The binder covers a largely helical surface of an Hpt domain-containing protein from Pseudarthrobacter, where nonpolar side chains lie among acidic ones and a histidine. The binder is a nanobody of 118 residues, and both chains are numbered sequentially, without an antibody numbering scheme. All structures and effects reported here come from computational prediction rather than measurement.

Target sequence: MKEHMAIHAGGQVFDTAALTNLAEQLQSVTAARNYAEAFVDLLPERYEHILDALGNDDIPASLNAVLSLKANAHMVGSLAMEQTCQTLYRYVRAGDTSAAAQYAPLLSADIHAATEAIAEFLNAVPRWHDK

Starting nanobody sequence: QVQLQESGGGLVQAGGSLRLSCAGSGRPLSDYVIAWFRQAPGKEREFVSSIASTTDITVYRDSVKGRFTIARDNAANAVYLQMNSLKPEDTAVYYCAALDSETRTIYWGQGTQVTVSS

Predicted starting complex, target first:
């Protein structure tokens, strides 16, 4: 059974068990923390890349960028961002980069929610404090 | 439901400043993530900046970091984009958007023209 503790940053559900599972897989809380921090740090660049690829009607680049963000969102437990990426993926696979481009701005809300939730999780759970 | 009206655009010399306003009506802007996008002639719309609904967290496109500042004024039901050190490449129509992730709805303003002359 998947452990689920919802954090409603920006009205979105966040799976706090995801980072714990990553730390178990990596056998390192520090490695999982570094992954989560890097994920947040790279979100604006990943977002810009998706918007640029969609705007250029570059289907291969769009698929690659969206799937990459989706996988990272899954690993950190950002359920809403993962779902937004899945929707974008479906549009791009269907060849409808225009619909994808119209939908993609919702990632701005997902970015804020993920940034807030990850910061809160990393700072509120004692074993995740790394000095 | 929420309606957005941008203002504050205009013609400015390179190196100058402008402050754009996004005024909300119908619903409080504090219910939404507010984002600015821009679209230059012949180009696709691109993200500029966004501000969280309930915190001070802001996000900026890399090319505007340090020059643009987004700020929320809930008492005025408005969001502002202070644009400093403007460059000709900042010339575009600027749009604000209210993002409701619960309903997955995007509410767009009508846009305001910013033109930066060399």
């Amino acid at each position: 059974m998947k452990e689920h503790m919802a954090i409603h940053a920006g009205g979105q559900v966040f799976d706090t068990a995801a980072l714990t599972n990553l730390a178990e897989q990596l056998q390192s809380v520090t490695a999982a923390r570094n992954y989560a921090e890097a994920f947040v740090d790279l979100l604006p660049e990943r977002y810009e890349h998706i918007l640029d690829a969609l705007g250029n009607d570059d289907i291969p680049a769009s698929l690659n960028a969206v799937l990459s963000l989706k996988a990272n969102a899954h690993m950190v437990g950002s359920l809403a961002m993962e779902q937004t990426c899945q929707t974008l993926y479906r549009y791009v696979r269907a060849g409808d980069t225009s619909a994808a481009a119209q939908y993609a701005p919702l990632l701005s809300a997902d970015i804020h929610a993920a940034t807030e939730a990850i910061a809160e999780f990393l700072n509120a759970v004692p074993r995740w404090h790394d000095k | 439901q929420v309606q957005l009206q941008e203002s504050g655009g205009g013609l400015v010399q390179a190196g100058g400043s402008l402050r754009l306003s996004c005024a909300g009506s119908g619903r409080p802007l504090s219910d939404y993530v507010i984002a600015w996008f821009r679209q230059a002639p012949g180009k696709e719309r691109e993200f500029v900046s966004s501000i969280a609904s309930t915190t001070d967290i802001t996000v900026y496109r890399d090319s505007v970091k340090g020059r643009f500042t987004i700020a929320r004024d809930n008492a005025a039901n408005a969001v502002y984009l202070q644009m400093n050190s403007l460059k000709p490449e900042d010339t575009a129509v600027y749009y604000c958007a209210a993002l409701d992730s619960e309903t997955r709805t995007i509410y767009w303003g009508q846009g305001t023209q910013v033109t930066v002359s060399s």

In the starting model, CDR2 meets target His112, Thr115 and Glu116, while CDR3 lies along Pro105 to Ala109 and reaches Thr84. Framework residues add contacts with target Tyr47, Glu48, Gly55 and Pro105. All mutations are in the nanobody, and each variant is built on the running best, initially the starting design.

## Variant 1: Leu99Ile

Leu99 in CDR3 rests against target Ser108 and Ala109. Against the starting design, Leu99Ile is predicted to bind more strongly. Ile99 contacts target Leu106 instead, so branching nearer the backbone may give a better fit to this hydrophobic partner. The variant becomes the running best.

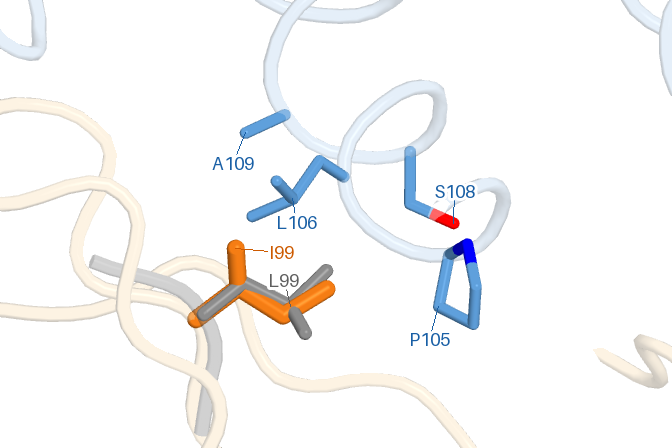
Leu99Ile near target Leu106, Ser108 and Ala109, with the old side chain gray, the new one orange and target residues blue. Here and below, any dashes link polar atoms that lie close in one sampled model; the text goes by what most predictions agree on, which may be fewer bonds.

## Variant 2: Thr55Tyr + Thr58Ser

In CDR2, Thr55 lies against target Glu116 and hydrogen-bonds to it, while Thr58 grazes target His112. Predicted affinity following Thr55Tyr + Thr58Ser turns out lower. Tyr55 keeps the contact but loses the hydrogen bond, and Ser58 remains peripheral. The lost bond is a plausible cause, although neither mutation is isolated.

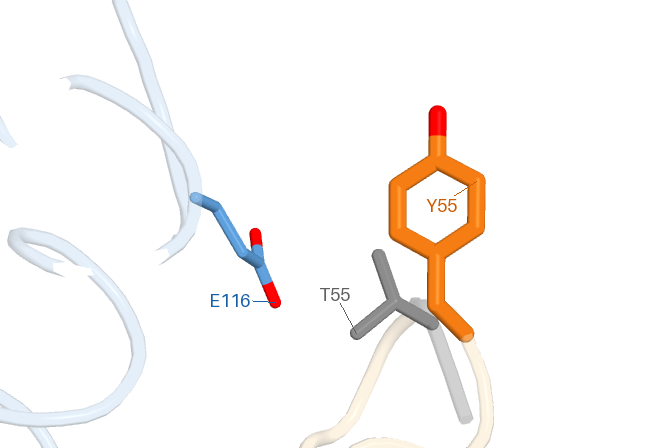
Thr55Tyr beside target Glu116.

## Variant 3: Val33Ile

Val33 in CDR1 sits against target Ala109 and His112. With Val33Ile, computed binding is down. Ile33 has the same partners, so the contacts do not explain the decline. The extra carbon may crowd a space that valine already fills.

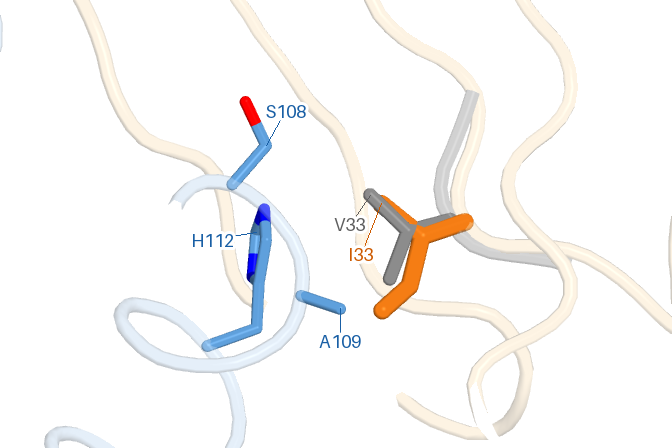
Val33Ile with target Ser108, Ala109 and His112.

## Variant 4: Ser50Thr + Arg104Tyr

Ser50 in CDR2 hydrogen-bonds to target His112. Arg104 in CDR3 forms a salt bridge with target Asp110, hydrogen-bonds to Thr84 and lies against Leu106. The predicted outcome of Ser50Thr + Arg104Tyr is a large loss of binding. No reliable complex emerges. Tyrosine cannot supply the charge for the salt bridge, but the added methyl at position 50 could also interfere.

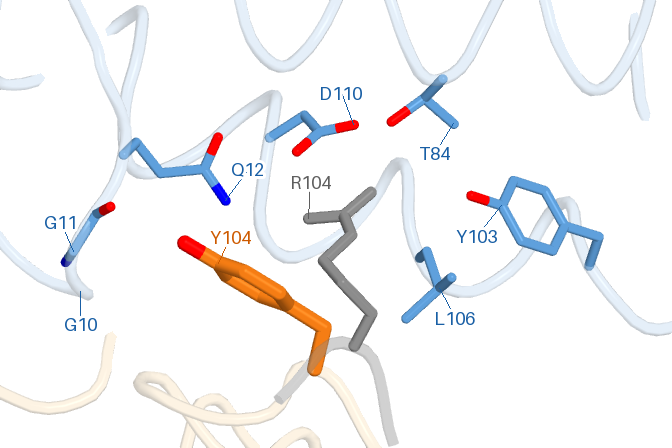
Arg104Tyr laid onto the earlier design's pose, near target Thr84, Leu106 and Asp110.

## Variant 5: Ser101Asp + Arg104Trp

Ser101 in CDR3 hydrogen-bonds to the backbone of target Gly10, in a loop, and Arg104 pairs with target Asp110. Ser101Asp + Arg104Trp gives a much worse predicted binder. The model cannot place it with confidence. The pair removes a positive charge and adds a negative one, which probably suits this acidic surface poorly.

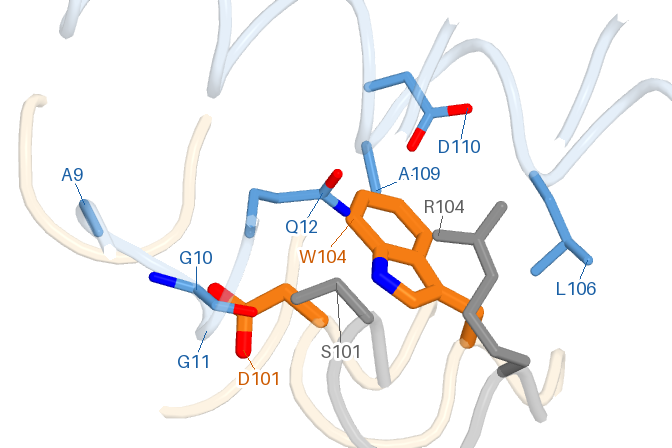
Ser101Asp + Arg104Trp overlaid on the earlier design's pose, with target Gly10, Gln12, Leu106 and Asp110.

## Variant 6: Ser50Tyr + Thr105Trp

Ser50 hydrogen-bonds to target His112, whereas Thr105 in CDR3 only brushes target Leu106. Ser50Tyr + Thr105Trp is expected to weaken binding greatly. The binding mode becomes uncertain. An aromatic ring may not fit where serine approaches the histidine, though the bulky tryptophan cannot be excluded as a cause.

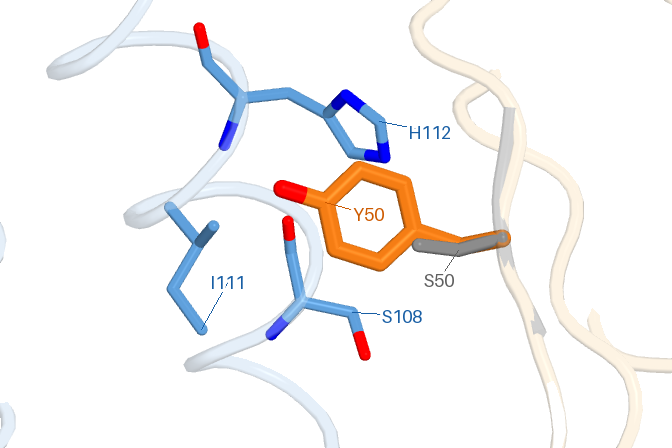
Ser50Tyr laid onto the earlier design's pose, near target Ser108, Ile111 and His112.

## Variant 7: Thr55Met + Ile57Val

Thr55 hydrogen-bonds to target Glu116, and Ile57, also in CDR2, covers target Thr115 and Glu116. Relative to the running best, Thr55Met + Ile57Val is weaker in the prediction. Met55 touches Glu116 without a hydrogen bond, and the shorter Val57 only skims His112 and Thr115. Nanobody Thr54 gains a hydrogen bond to Glu116, apparently too little to compensate.

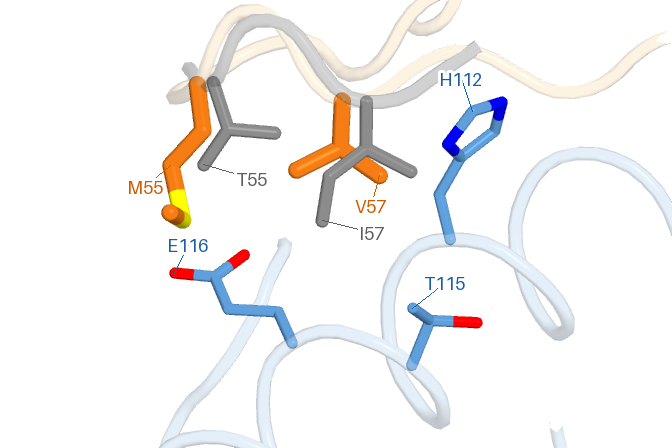
Thr55Met + Ile57Val with target His112, Thr115 and Glu116.

## Variant 8: Ile57Tyr + Arg104Gly

Ile57 lies against target Thr115 and Glu116, and Arg104 engages target Thr84, Leu106 and Asp110. Modelled affinity following Ile57Tyr + Arg104Gly is far lower. No dependable arrangement of the chains is found. Glycine removes the side chain behind the arginine's contacts, a likely cost, although the tyrosine may add to it.

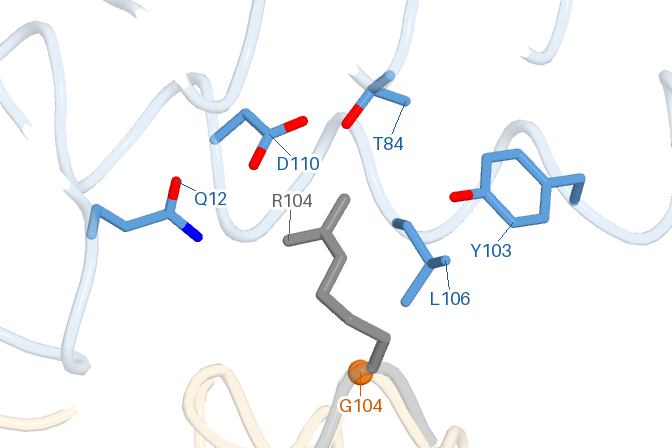
Arg104Gly overlaid on the earlier design's pose, with target Thr84, Leu106 and Asp110.

## Variant 9: Arg104Trp + Ile106Leu

Arg104 makes the salt bridge to target Asp110, and nearby Ile106 in CDR3 rests on target Pro105 and Leu106. For Arg104Trp + Ile106Leu, predicted binding is sharply down. The complex is too uncertain for its contacts to be read. Every variant lacking the arginine has so far behaved this way, which casts more suspicion on the tryptophan than on the conservative leucine.

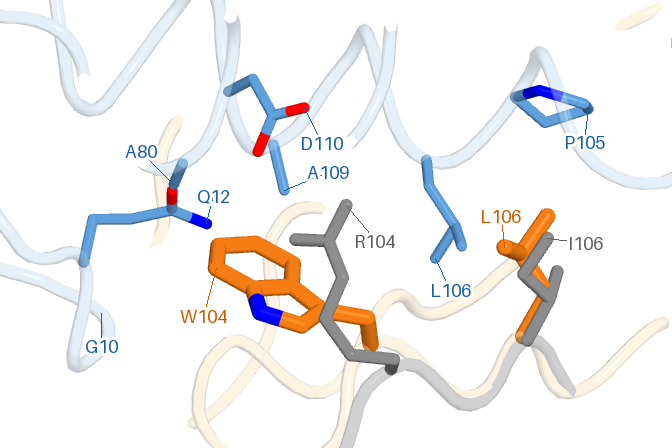
Arg104Trp + Ile106Leu laid onto the earlier design's pose, near target Pro105, Leu106 and Asp110.

## Variant 10: Ala52Gly + Thr58Ser

Ala52 in CDR2 sits against target His112, which Thr58 touches only lightly. The computed outcome of Ala52Gly + Thr58Ser is a gain in binding. Gly52 makes a backbone hydrogen bond to His112, while Ser58 stays marginal. Elsewhere, nanobody Thr54 hydrogen-bonds to target Glu116, Ser101 meets target Gln12, and Ile57 loses contact with Glu116.

Removing the methyl may let the loop approach the histidine more closely, although the glycine is not tested alone. Both mutations enter the running best.

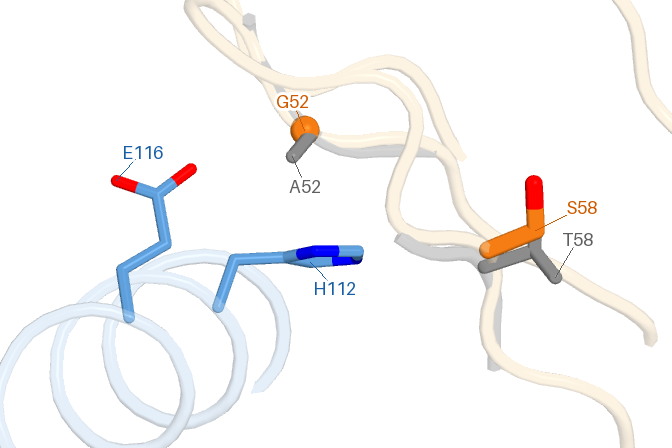
Ala52Gly + Thr58Ser with target His112 and Glu116.

## Variant 11: Ser58Thr + Glu102Ser

Ser58, here returned to threonine, grazes target His112, and Glu102 in CDR3 lies against target Ala9. Ser58Thr + Glu102Ser yields a better predicted binder. Thr58 remains peripheral and Ser102 just reaches target Gly10. Nanobody Ile57 regains its contact with Glu116, while Ser101 loses its hydrogen bond and packing with Gln12.

These contacts do not clearly explain the gain, though shedding a negative charge may help against an acidic surface. The variant becomes the running best.

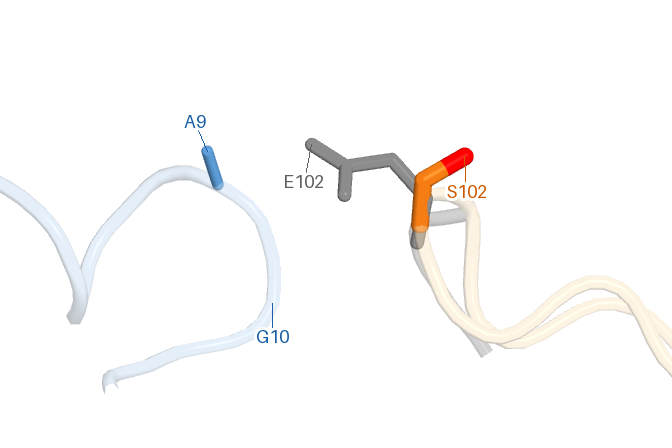
Glu102Ser beside target Ala9 and Gly10.

## Variant 12: Ser53Ala + Thr105Ile

Ser53 in CDR2 makes only slight contact with target Glu116, as Thr105 does with target Leu106. Ser53Ala + Thr105Ile is expected to leave binding essentially unchanged. Neither new residue contacts the target consistently, suggesting that the original hydroxyls contribute little. The pair is not carried forward.

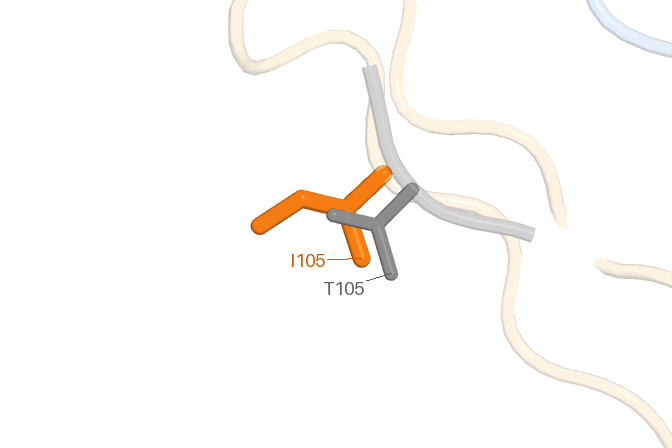
Thr105Ile, with no target residue close enough to be drawn.

## Variant 13: Ile51Pro

Ile51 in CDR2 has only a glancing contact with target His112. Compared with the running best, Ile51Pro is predicted to be far weaker. The model finds no convincing placement. Proline restricts the backbone and lacks an amide hydrogen, so it probably distorts the segment that presents Ser50 and Gly52 to the histidine.

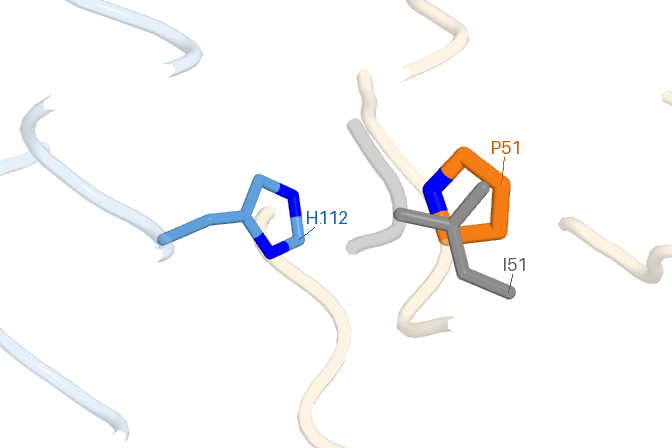
Ile51Pro near target His112.

## Variant 14: Ile57Tyr

Ile57 covers target Thr115 and Glu116, and in the running best its backbone hydrogen-bonds to target His112. Computed affinity following Ile57Tyr turns out lower. Tyr57 retains only the Thr115 contact. Together with the earlier valine variant, this suggests that isoleucine's size and shape suit the site. The loss is milder than in variant 8, consistent with Arg104Gly having contributed there.

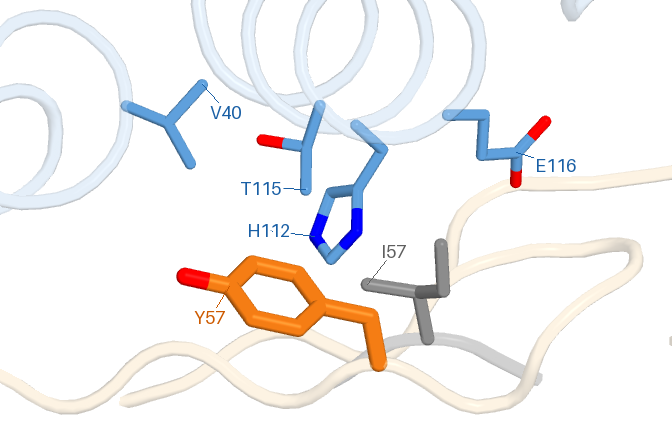
Ile57Tyr with target His112, Thr115 and Glu116.

## Variant 15: Thr58Leu + Val59Asp

Thr58 brushes target His112, and Val59 in CDR2 sits against target Pro44 and His112. With Thr58Leu + Val59Asp, modelled binding is steeply down. Leu58 stays marginal, Asp59 keeps only Pro44, and nanobody Thr55 loses its hydrogen bond to Glu116.

Nanobody Phe47 and Ile57 gain packing with target Leu51 and His112, respectively, and Arg61 gains a salt bridge with target Asp52. The cost of placing a carboxylate in a largely nonpolar contact may outweigh these additions, though the aspartate is not isolated.

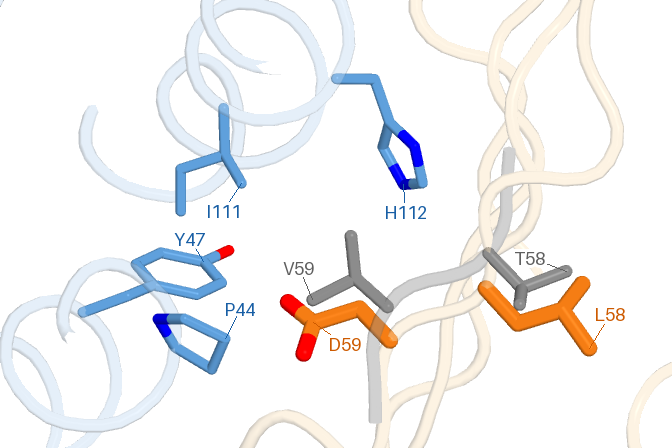
Thr58Leu + Val59Asp with target Pro44, Tyr47, Ile111 and His112.

## Variant 16: Arg104Leu

Arg104 links the nanobody to target Thr84, Leu106 and Asp110. The predicted outcome of Arg104Leu alone is a large loss of binding. The nanobody adopts a different pose, with Leu104 against target Tyr35, Ala38, Phe39 and Asn72 and its backbone hydrogen-bonded to Asn72. This single mutation supports the inference that the arginine's charge and reach hold the original pose, as all its replacements suggest.

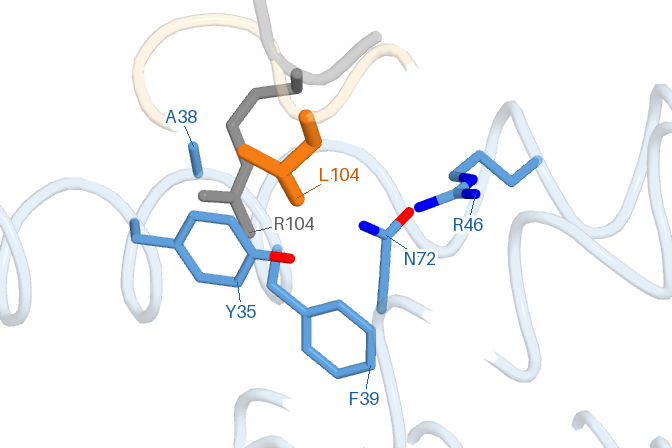
Arg104Leu with the old binder laid onto the new pose, near target Tyr35, Ala38, Phe39 and Asn72.

## Variant 17: Thr55Asp + Ile99Val

Thr55 hydrogen-bonds to target Glu116, and Ile99 rests against target Leu106. Thr55Asp + Ile99Val makes a much worse binder in the model. Asp55 puts a negative charge close to Glu116, while Val99 keeps Leu106 and adds Ala109. Repulsion in place of a hydrogen bond is the likelier cause, although the mutations are not separated.

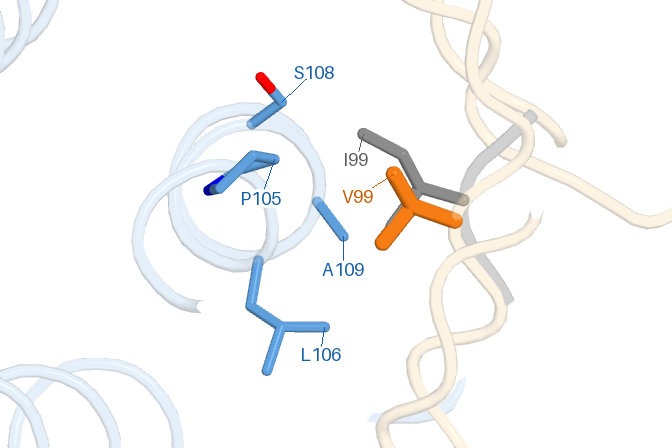
Ile99Val with target Pro105, Leu106, Ser108 and Ala109.

## Variant 18: Thr54His + Ile106Trp

Thr54 in CDR2 hydrogen-bonds to target Glu116, and nanobody Ile106 lies on target Pro105 and Leu106. Thr54His + Ile106Trp is expected to weaken binding severely. No trustworthy complex results. Tryptophan may be too large for the space against the helix, and histidine may disrupt the bond to Glu116; either could be responsible.

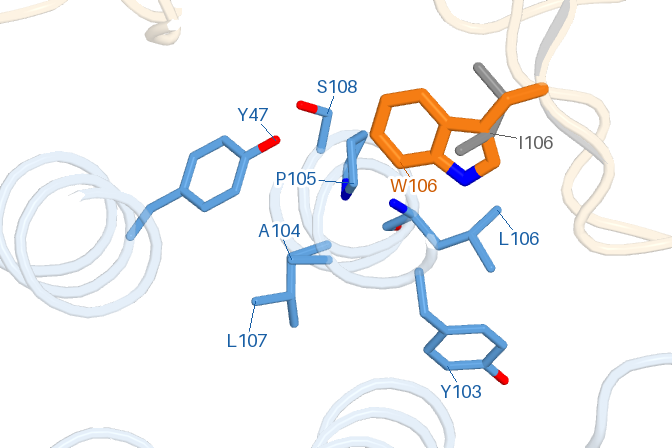
Ile106Trp overlaid on the earlier design's pose, near target Tyr47, Pro105 and Leu106.

## The final design and the target's preferences

The overall best is variant 11, which differs from the start by Ala52Gly + Leu99Ile + Glu102Ser. Its modelled interface is confident, and its predicted binding is far better than that of the starting design.

Final nanobody sequence: QVQLQESGGGLVQAGGSLRLSCAGSGRPLSDYVIAWFRQAPGKEREFVSSIGSTTDITVYRDSVKGRFTIARDNAANAVYLQMNSLKPEDTAVYYCAAIDSSTRTIYWGQGTQVTVSS

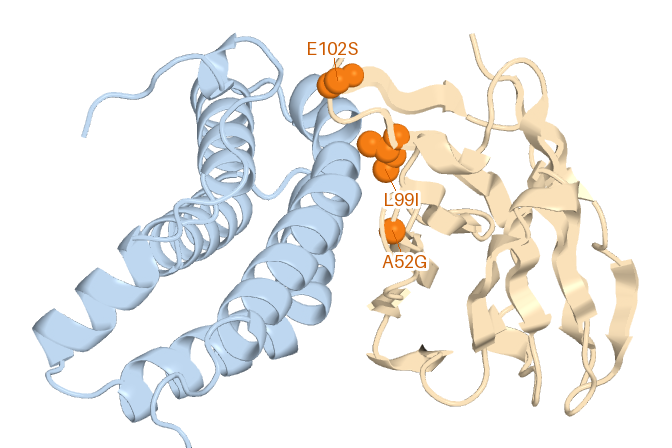
The final complex, with the target pale blue, the binder pale orange and side chains that differ from the start as orange spheres.

The predictions favor arginine at nanobody position 104, where a long, positive side chain reaches target Asp110 and Thr84. Beside it, target Pro105 and Leu106 suit compact hydrophobic partners, represented by Ile99 and Ile106. Framework residues Phe37 and Trp108 also cover Pro105, and Phe47 meets target Tyr47, but these positions are untested.

Around target His112, the models favor small residues that allow close hydrogen bonding, Ser50 and Gly52, flanked by the aliphatic Val33, Ile57 and Val59. Target Glu116 is served by the short hydroxyl side chains of Thr54 and Thr55. Nanobody positions 53 and 105 appear to tolerate modest changes, and the best design has a small, neutral residue at 102.

The predictions disfavor replacing Arg104, introducing proline at 51, or enlarging the side chains at 33 and 57. With less certainty, because the mutations come in pairs, they also argue against aromatic bulk at 50, 55 and 106 and against added negative charge at 55, 59 and 101.